# A nanobody against a DUF7674 family protein from Rhodobacterales

Target sequence: MAFGDLEDVEEVQEVQDIVEMYEDFREQYPELTKIADAVHVAVWDRVDEAIYCWFESLAEALNRQIGLADRNIDFTSVFSFFDGKYRKGSKDVKDCIDVSFVENLFWRVRQEDAAPVWDLLPEHLQELYLGFHGRPPPNGLA

Starting nanobody, numbered sequentially along the chain: QVQLVESGGGLVQAEGSLRLSCLVSGDIFSRASLGWYRQAPGKQREFVARINFLGNTDYADSVRGRFTISKDNSKKTLYLQMGSLQPEDTAVYYCRLVFRGNYWGQGTQVTVSS

Predicted starting complex, target first:
């Protein structure tokens, strides 16, 4: 049926496809999940509250680790996970990766620290970042 | 439901000032990531300033030192104090909230005349 009768379905609840990405990440990256959870609960009451925003918490956690020269983080693997989810994901998953994760990478990260990690970001995700920020990192610096 | 209503736009002379306001309905205001974005004619929407969920503020290079983002949790209002305005700041300014999705206001026009 065509024009005029479509119900606007606003997704005010947790979106199942995003919840599935969240659960997949937690299973595959337990140590990063622990770090991201610590950031998340500084603002939210539970780790499974506001799951869309959990990916912002993850980006913040990664940004802090970039500045520490932590060699235990496999950025290539993490970015490949999100690249795969983006390419095959629903519109909601794509929007979450774009807005909650990619947009929030590299805030207040020095160019020297960000540049090698930026080079590991797949082209599709780099394009999302550039679409929002207009330039490669650094961002948020004085 | 979350609603965002911008106000405070208008016409101002170069080097002038304006303060934009964004009233947010909803209890999540104090914990959500909030921001200001703008879109000039013929251009893509671009980032201006944000307060992230941790309370950190960030600015686009083009506005740093001239614009100040702030919020008042008791009034559920996000602010953008714009100073030293230039013609290139002319745009529709949008308030944005991120929580269980990406929410935008309808925008308010700022026009800076030389």
């Amino acid at each position: 049926m065509a024009f005029g009768d479509l119900e606007d379905v606003e997704e005010v609840q947790e979106v199942q496809d995003i919840v599935e990405m969240y659960e997949d990440f937690r299973e595959q990256y337990p140590e990063l999940t622990k770090i991201a959870d610590a950031v998340h609960v500084a603002v939210w009451d539970r780790v499974d509250e506001a799951i869309y925003c959990w990916f912002e918490s993850l980006a913040e956690a990664l940004n802090r680790q970039i500045g520490l020269a932590d060699r235990n983080i496999d950025f290539t693997s993490v970015f490949s996970f999100f690249d795969g989810k983006y390419r095959k994901g629903s519109k909601d998953v794509k929007d979450c990766i774009d807005v909650s994760f990619v947009e929030n990478l590299f805030w207040r990260v020095r160019q020297e620290d960000a540049a090698p990690v930026w080079d590991l970001l797949p082209e599709h995700l780099q394009e999302l970042y550039l679409g929002f920020h207009g330039r490669p990192p650094p961002n948020g610096l004085a | 439901q979350v609603q965002l209503v911008e106000s405070g736009g208008g016409l101002v002379q170069a080097e002038g000032s304006l303060r934009l306001s964004c009233l947010v309905s909803g209890d999540i205001f104090s914990r959500a990531s909030l921001g200001w974005y703008r879109q000039a004619p013929g251009k893509q929407r671009e980032f201006v300033a944000r307060i992230n969920f941790l309370g950190n503020t960030d600015y686009a290079d083009s506005v740093r030192g001239r614009f100040t983002i702030s919020k008042d949790n008791s009034k559920k209002t996000l602010y953008l104090q714009m100073g030293s305005l230039q013609p290139e700041d002319t745009a529709v300014y949008y308030c944005r909230l991120v929580f269980r999705g990406n929410y935008w206001g309808q925008g308010t026009q700022v026009t800076v005349s030389s």

All structures and binding outcomes here were predicted by computer, and none was measured.

## The loops facing target Val12, Glu14 and Asp95

The first candidate was S33T+R100M. Binder Ser33 had hydrogen-bonded to target Glu56, and Arg100 in CDR3 had formed a salt bridge with target Glu14. Swapping in the pair was predicted to leave an equally good binder, so the parent sequence stayed. Thr33 kept the hydrogen bond, while Met100 packed against target Val12, Glu14 and Ala50, perhaps offsetting the lost salt bridge.

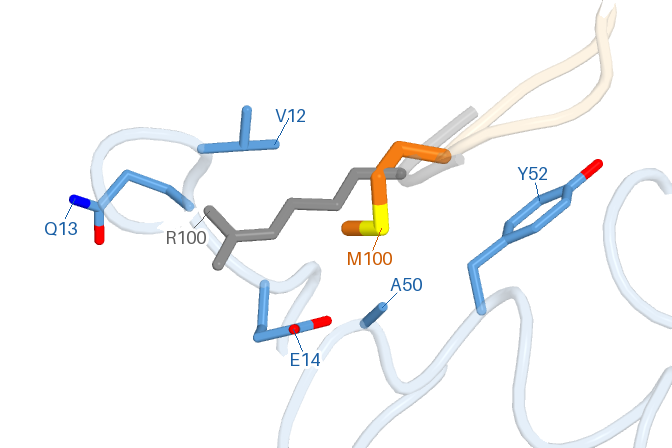
R100M near target Val12, Glu14 and Ala50, with the old side chain gray, the new one orange and target residues blue. Throughout, dashed lines are the polar contacts of just the one model drawn; a bond that most other predictions lack is treated as absent in the text.

In A32S+D58E+R100K, binder Ala32 had lacked a steady contact, Asp58 had touched target Trp107 and Gly140 and paired with Arg108, and Arg100 had paired with target Glu14. The computed verdict was a probable improvement, and this became the parent sequence. Ser32 added no stable contact, and Glu58 kept only target Trp107. Lys100 retained the salt bridge, hydrogen-bonded to the target's Val12 backbone and packed on Val12, Glu14 and Ala50, making it the likeliest contributor.

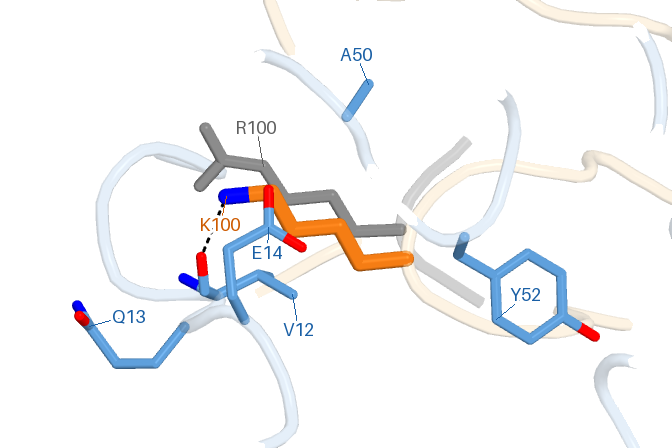
R100K beside target Val12, Glu14 and Ala50.

T57K+N102K changed binder Thr57, which had grazed target Arg108, and Asn102, which had rested on target Val99. Predicted engagement intensified, and both mutations were carried forward. Lys57 only brushed target Trp107, but Lys102 formed a salt bridge with target Asp95, and framework residues Gln3, Val5 and Leu23 settled against target Phe3. The new charge pair plausibly helped, though neither mutation was tested alone.

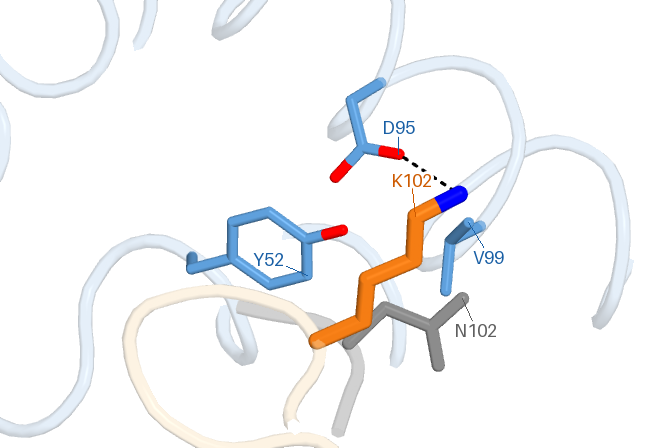
N102K near target Tyr52, Asp95 and Val99.

## CDR3 and its neighbors around target Trp44 and Tyr52

G101H replaced a binder glycine that had scarcely reached target Tyr52. The swap was expected to give a far weaker binder and was dropped. His101 packed on target Val15, but binder Gln3 and Ser25 left target Phe3. The loop may have needed glycine's small size or backbone freedom.

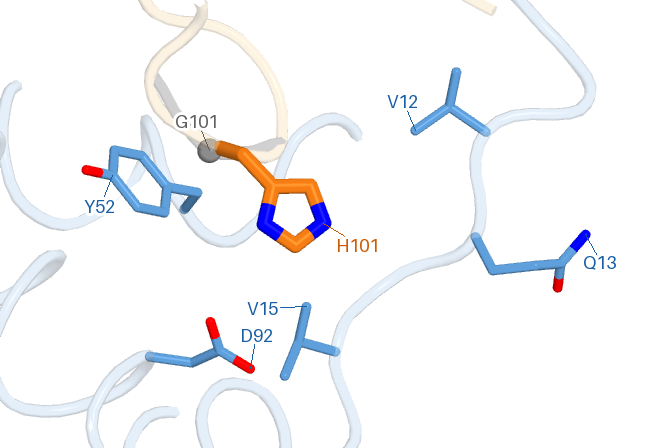
G101H among target Val12, Val15 and Tyr52.

Before E58Q+F99L, binder Glu58 had packed on target Trp107 and hydrogen-bonded to His133, while Phe99 had lain against target Val9, Trp44 and Ala50. The modelled result was a large impairment. Gln58 kept both partners, whereas Leu99 lost target Ala50, and the framework's hold on target Phe3 loosened. Leucine may have underfilled this hydrophobic patch, although losing the charge at 58 could also have mattered.

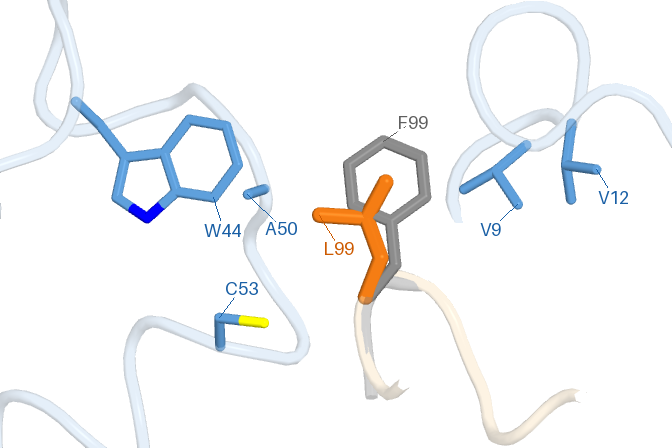
F99L facing target Val9, Trp44 and Ala50.

I28W enlarged a CDR1 residue that had packed on target Val9 and Trp44. Predicted engagement waned, and the parent sequence was kept. Trp28 touched only target Trp44, and binder Phe99 also lost target Val9, suggesting that the bulky ring disturbed a shared hydrophobic cluster.

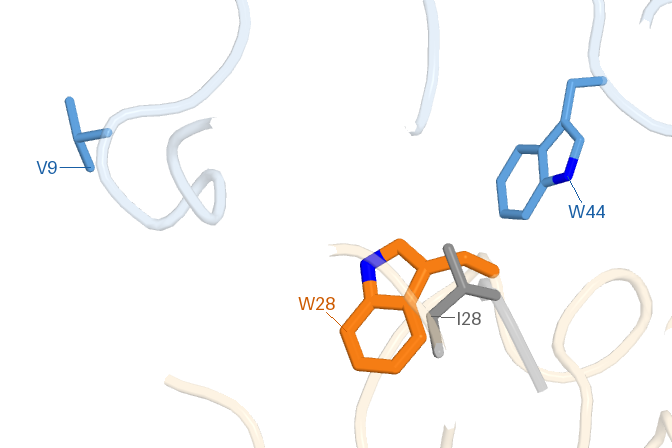
I28W beside target Val9 and Trp44.

K100P+G101R altered binder Lys100, which had gripped target Val12, Glu14 and Ala50, and Gly101, at the edge of target Tyr52. The exchange was predicted to leave a much weaker binder. Pro100 kept only packing on target Val12, and Arg101 lay against target Tyr52. Removing lysine's polar bonds while restricting the backbone at both positions was a likely cause.

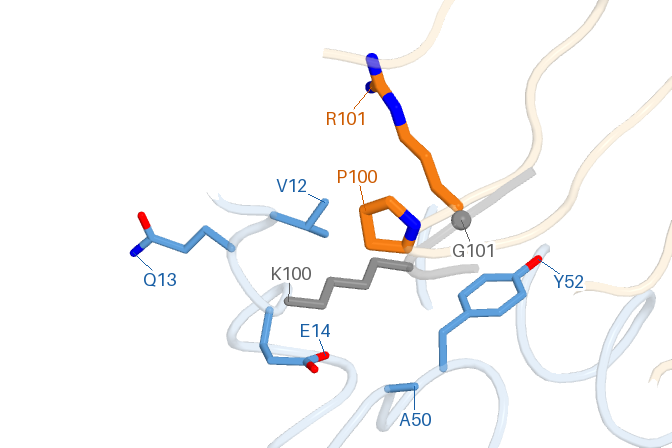
K100P+G101R near target Val12, Glu14 and Tyr52.

V98W replaced a binder valine that had sat against target Tyr52. The computed outcome was a severe impairment. Trp98 hydrogen-bonded to target Glu103 but gave up the tyrosine, and binder Ile28 and Glu58 lost target Trp44 and His133, respectively. The indole was probably too large to fit without displacing other contacts.

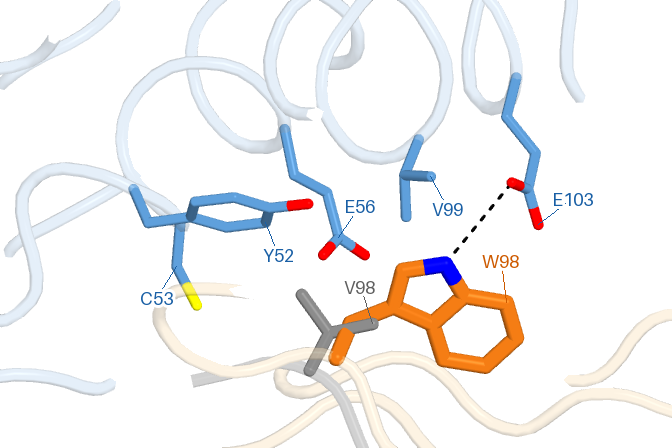
V98W among target Tyr52, Val99 and Glu103.

K102W exchanged the binder lysine that had paired with target Asp95. Modelled engagement fell sharply. Trp102 packed on target Tyr52 and Asp95, but the salt bridge disappeared, as did several framework contacts with target Phe3. Aromatic packing seemed a poor substitute for a complementary charge here.

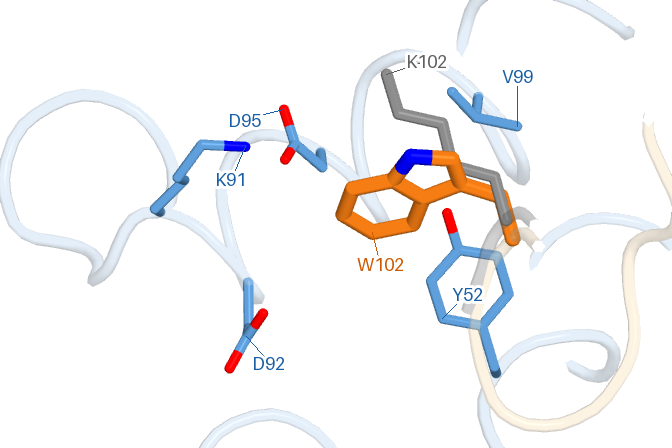
K102W near target Tyr52 and Asp95.

In G26L+F99I, binder Gly26 had skimmed target Glu7 and Val9, and Phe99 had spanned target Val9, Trp44 and Ala50. Together the mutations were expected to yield a far weaker binder. Leu26 reached target Asp8, Ile99 held only target Trp44, and contacts with target Phe3 were again lost. Isoleucine probably covered less of the patch than the ring had, though Leu26 may have shared the cost.

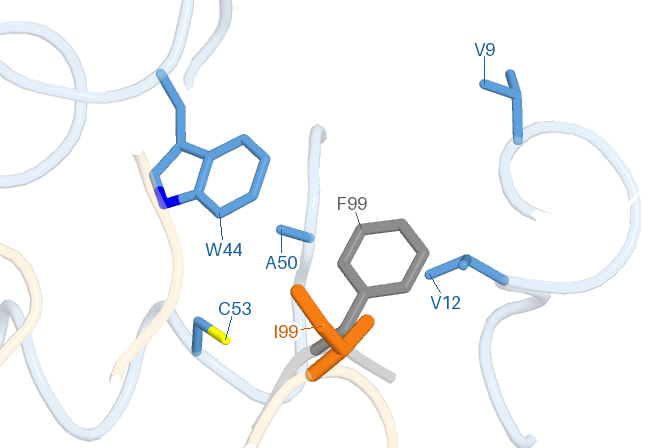
F99I facing target Val9, Trp44 and Ala50.

## CDR1 and CDR2, from target Val43 to Arg108

R31E+L54P changed binder Arg31, which had packed on target Val43 and Trp44 and formed salt bridges with Asp45 and Glu49, and Leu54, which had touched target Glu60. The prediction was a major impairment. The binder shifted, Glu31 just brushed target Trp44, and Pro54 found no steady partner. Repulsion from the target's acidic residues was a likely cause, and proline may also have distorted CDR2.

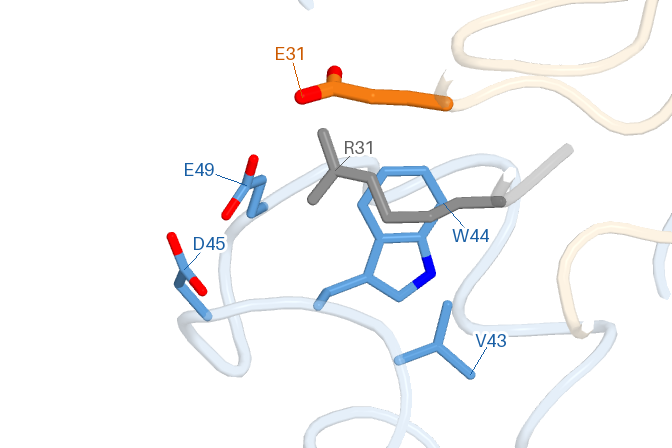
R31E near target Trp44, Asp45 and Glu49.

Before S32T+L54G+N56F, binder Ser32 had grazed target Trp44, Leu54 had touched target Glu60, and Asn56 had packed on target Trp107 and Arg108. Computed engagement declined, so none was retained. Thr32 packed on the same tryptophan and Phe56 kept asparagine's partners, but Gly54 lost its contact, and binder Phe53 left target Ser57 and Glu60. Phe53 had done the same with Pro54, hinting that Leu54 helped position it.

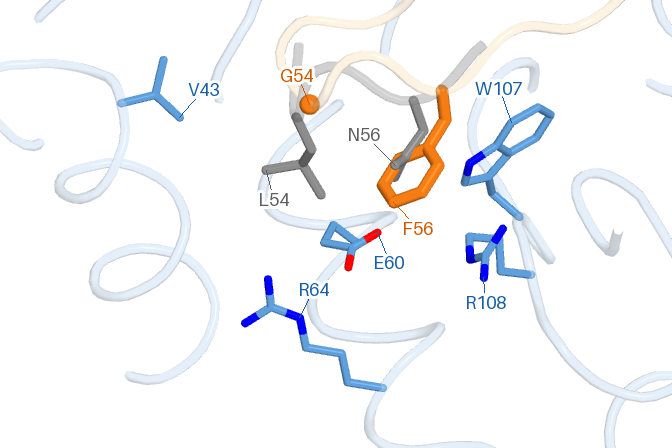
N56F and L54G with target Glu60, Trp107 and Arg108.

F53S+L54Y+F99V replaced binder Phe53, which had covered target Val39, Val43, Glu56, Ser57 and Glu60, along with Leu54 on target Glu60 and Phe99 on target Val9, Trp44 and Ala50. The set was predicted to make a much weaker binder. Tyr54 took over Phe53's partners, and Ser53 hydrogen-bonded to target Glu56. Val99 lost target Ala50, as leucine and isoleucine had, so the missing ring at 99 was a plausible but unisolated cause.

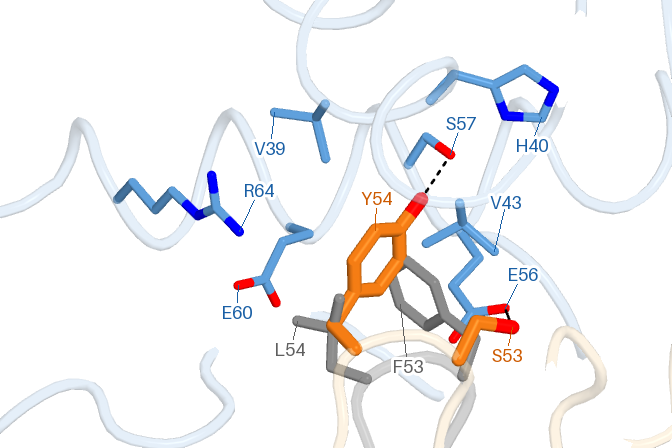
L54Y and F53S against target Val39, Val43, Glu56, Ser57 and Glu60.

N56D changed the CDR2 asparagine lying against target Trp107 and Arg108. The modelled verdict was a probable improvement, and the candidate became the parent sequence. Asp56 kept the packing, hydrogen-bonded to target Trp107 and formed a salt bridge with target Arg108. It apparently supplied a matching charge with almost no change in size.

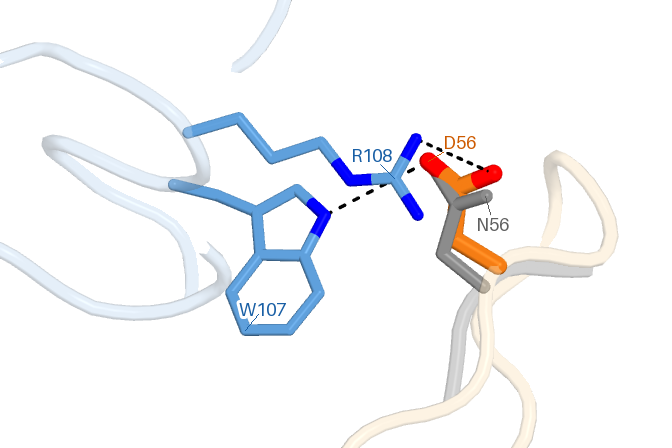
N56D beside target Trp107 and Arg108.

## The surface between target Val12 and Tyr52

In S32M+V98L+K100Y, binder Ser32 had lightly touched target Trp44, Val98 had packed on target Tyr52, and Lys100 had bonded to target Val12 and Glu14. Predicted engagement dropped steeply. The binder moved, with Met32 on target Trp44, Leu98 on target Glu56 and Val99, and Tyr100 lacking a lasting contact. Losing the lysine anchor and crowding position 98 may both have contributed.

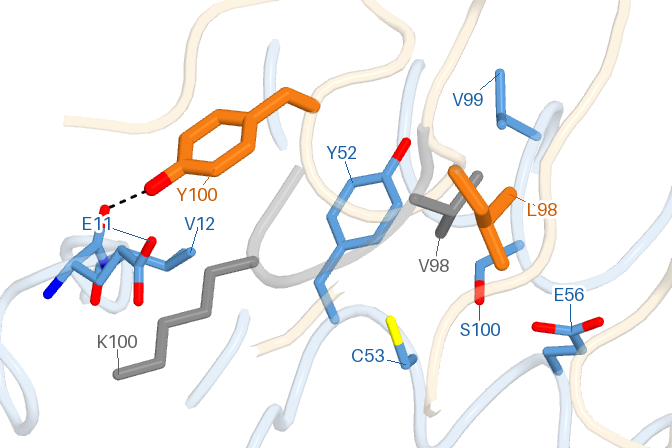
K100Y and V98L near target Val12, Tyr52, Glu56 and Val99, with the old binder laid onto the new pose.

K100R restored the original residue where binder Lys100 had hydrogen-bonded to the target's Val12 backbone and paired with Glu14. The reversion was expected to leave a weaker binder and was discarded. Arg100 made the same contacts, so these did not explain the difference, but the result supported a role for lysine in the earlier A32S+D58E+R100K gain.

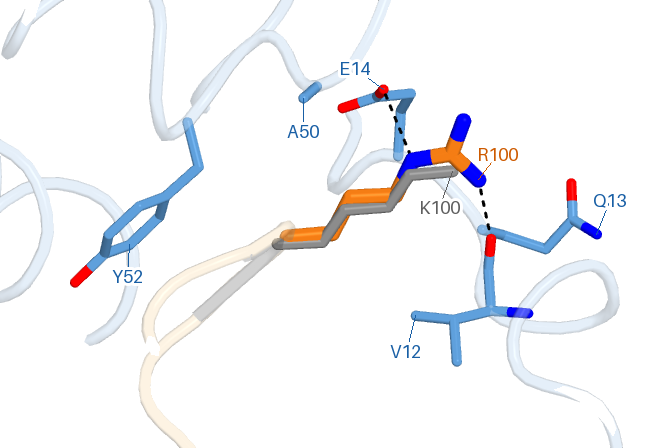
K100R beside target Val12 and Glu14.

## The interface as a whole

The best design carried A32S+N56D+T57K+D58E+R100K+N102K. It had a confidently modelled interface and was predicted to bind far better than the starting nanobody.

Final sequence: QVQLVESGGGLVQAEGSLRLSCLVSGDIFSRSSLGWYRQAPGKQREFVARINFLGDKEYADSVRGRFTISKDNSKKTLYLQMGSLQPEDTAVYYCRLVFKGKYWGQGTQVTVSS

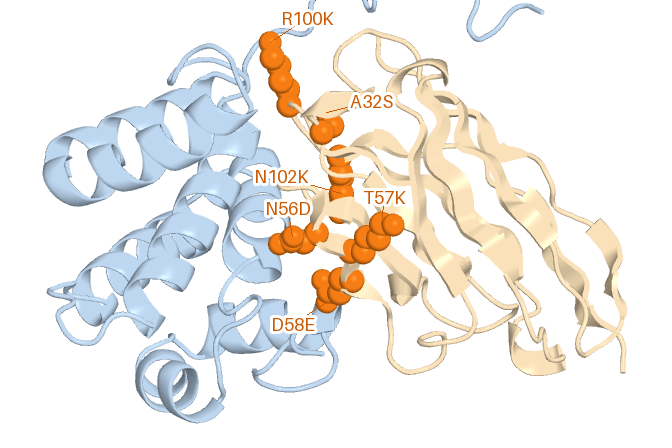
The final complex, with the target pale blue, the binder pale orange and side chains that differ from the start as orange spheres.

The predictions favored charges matched to their local partners: binder Lys100 at target Glu14, Lys102 at target Asp95, and Asp56 at target Arg108. Binder Arg31 at target Asp45 and Glu49 fitted that pattern, as did the unvaried Arg50 and Arg96 at target Glu103.

They also favored closely fitting hydrophobic side chains, with binder Val98 on target Tyr52, Phe99 by target Trp44 and Ala50, and Phe53, beside Leu54, over target Val39 and Val43. Framework packing on target Phe3 accompanied the best design and often loosened in poorer candidates, though its contribution was never isolated.

The predictions argued against tryptophan at binder positions 28, 98 and 102, replacing Gly101, and arginine in place of Lys100. On evidence from combined mutations only, they also disfavored an acid at 31, glycine or proline at 54, and smaller aliphatic residues at 99.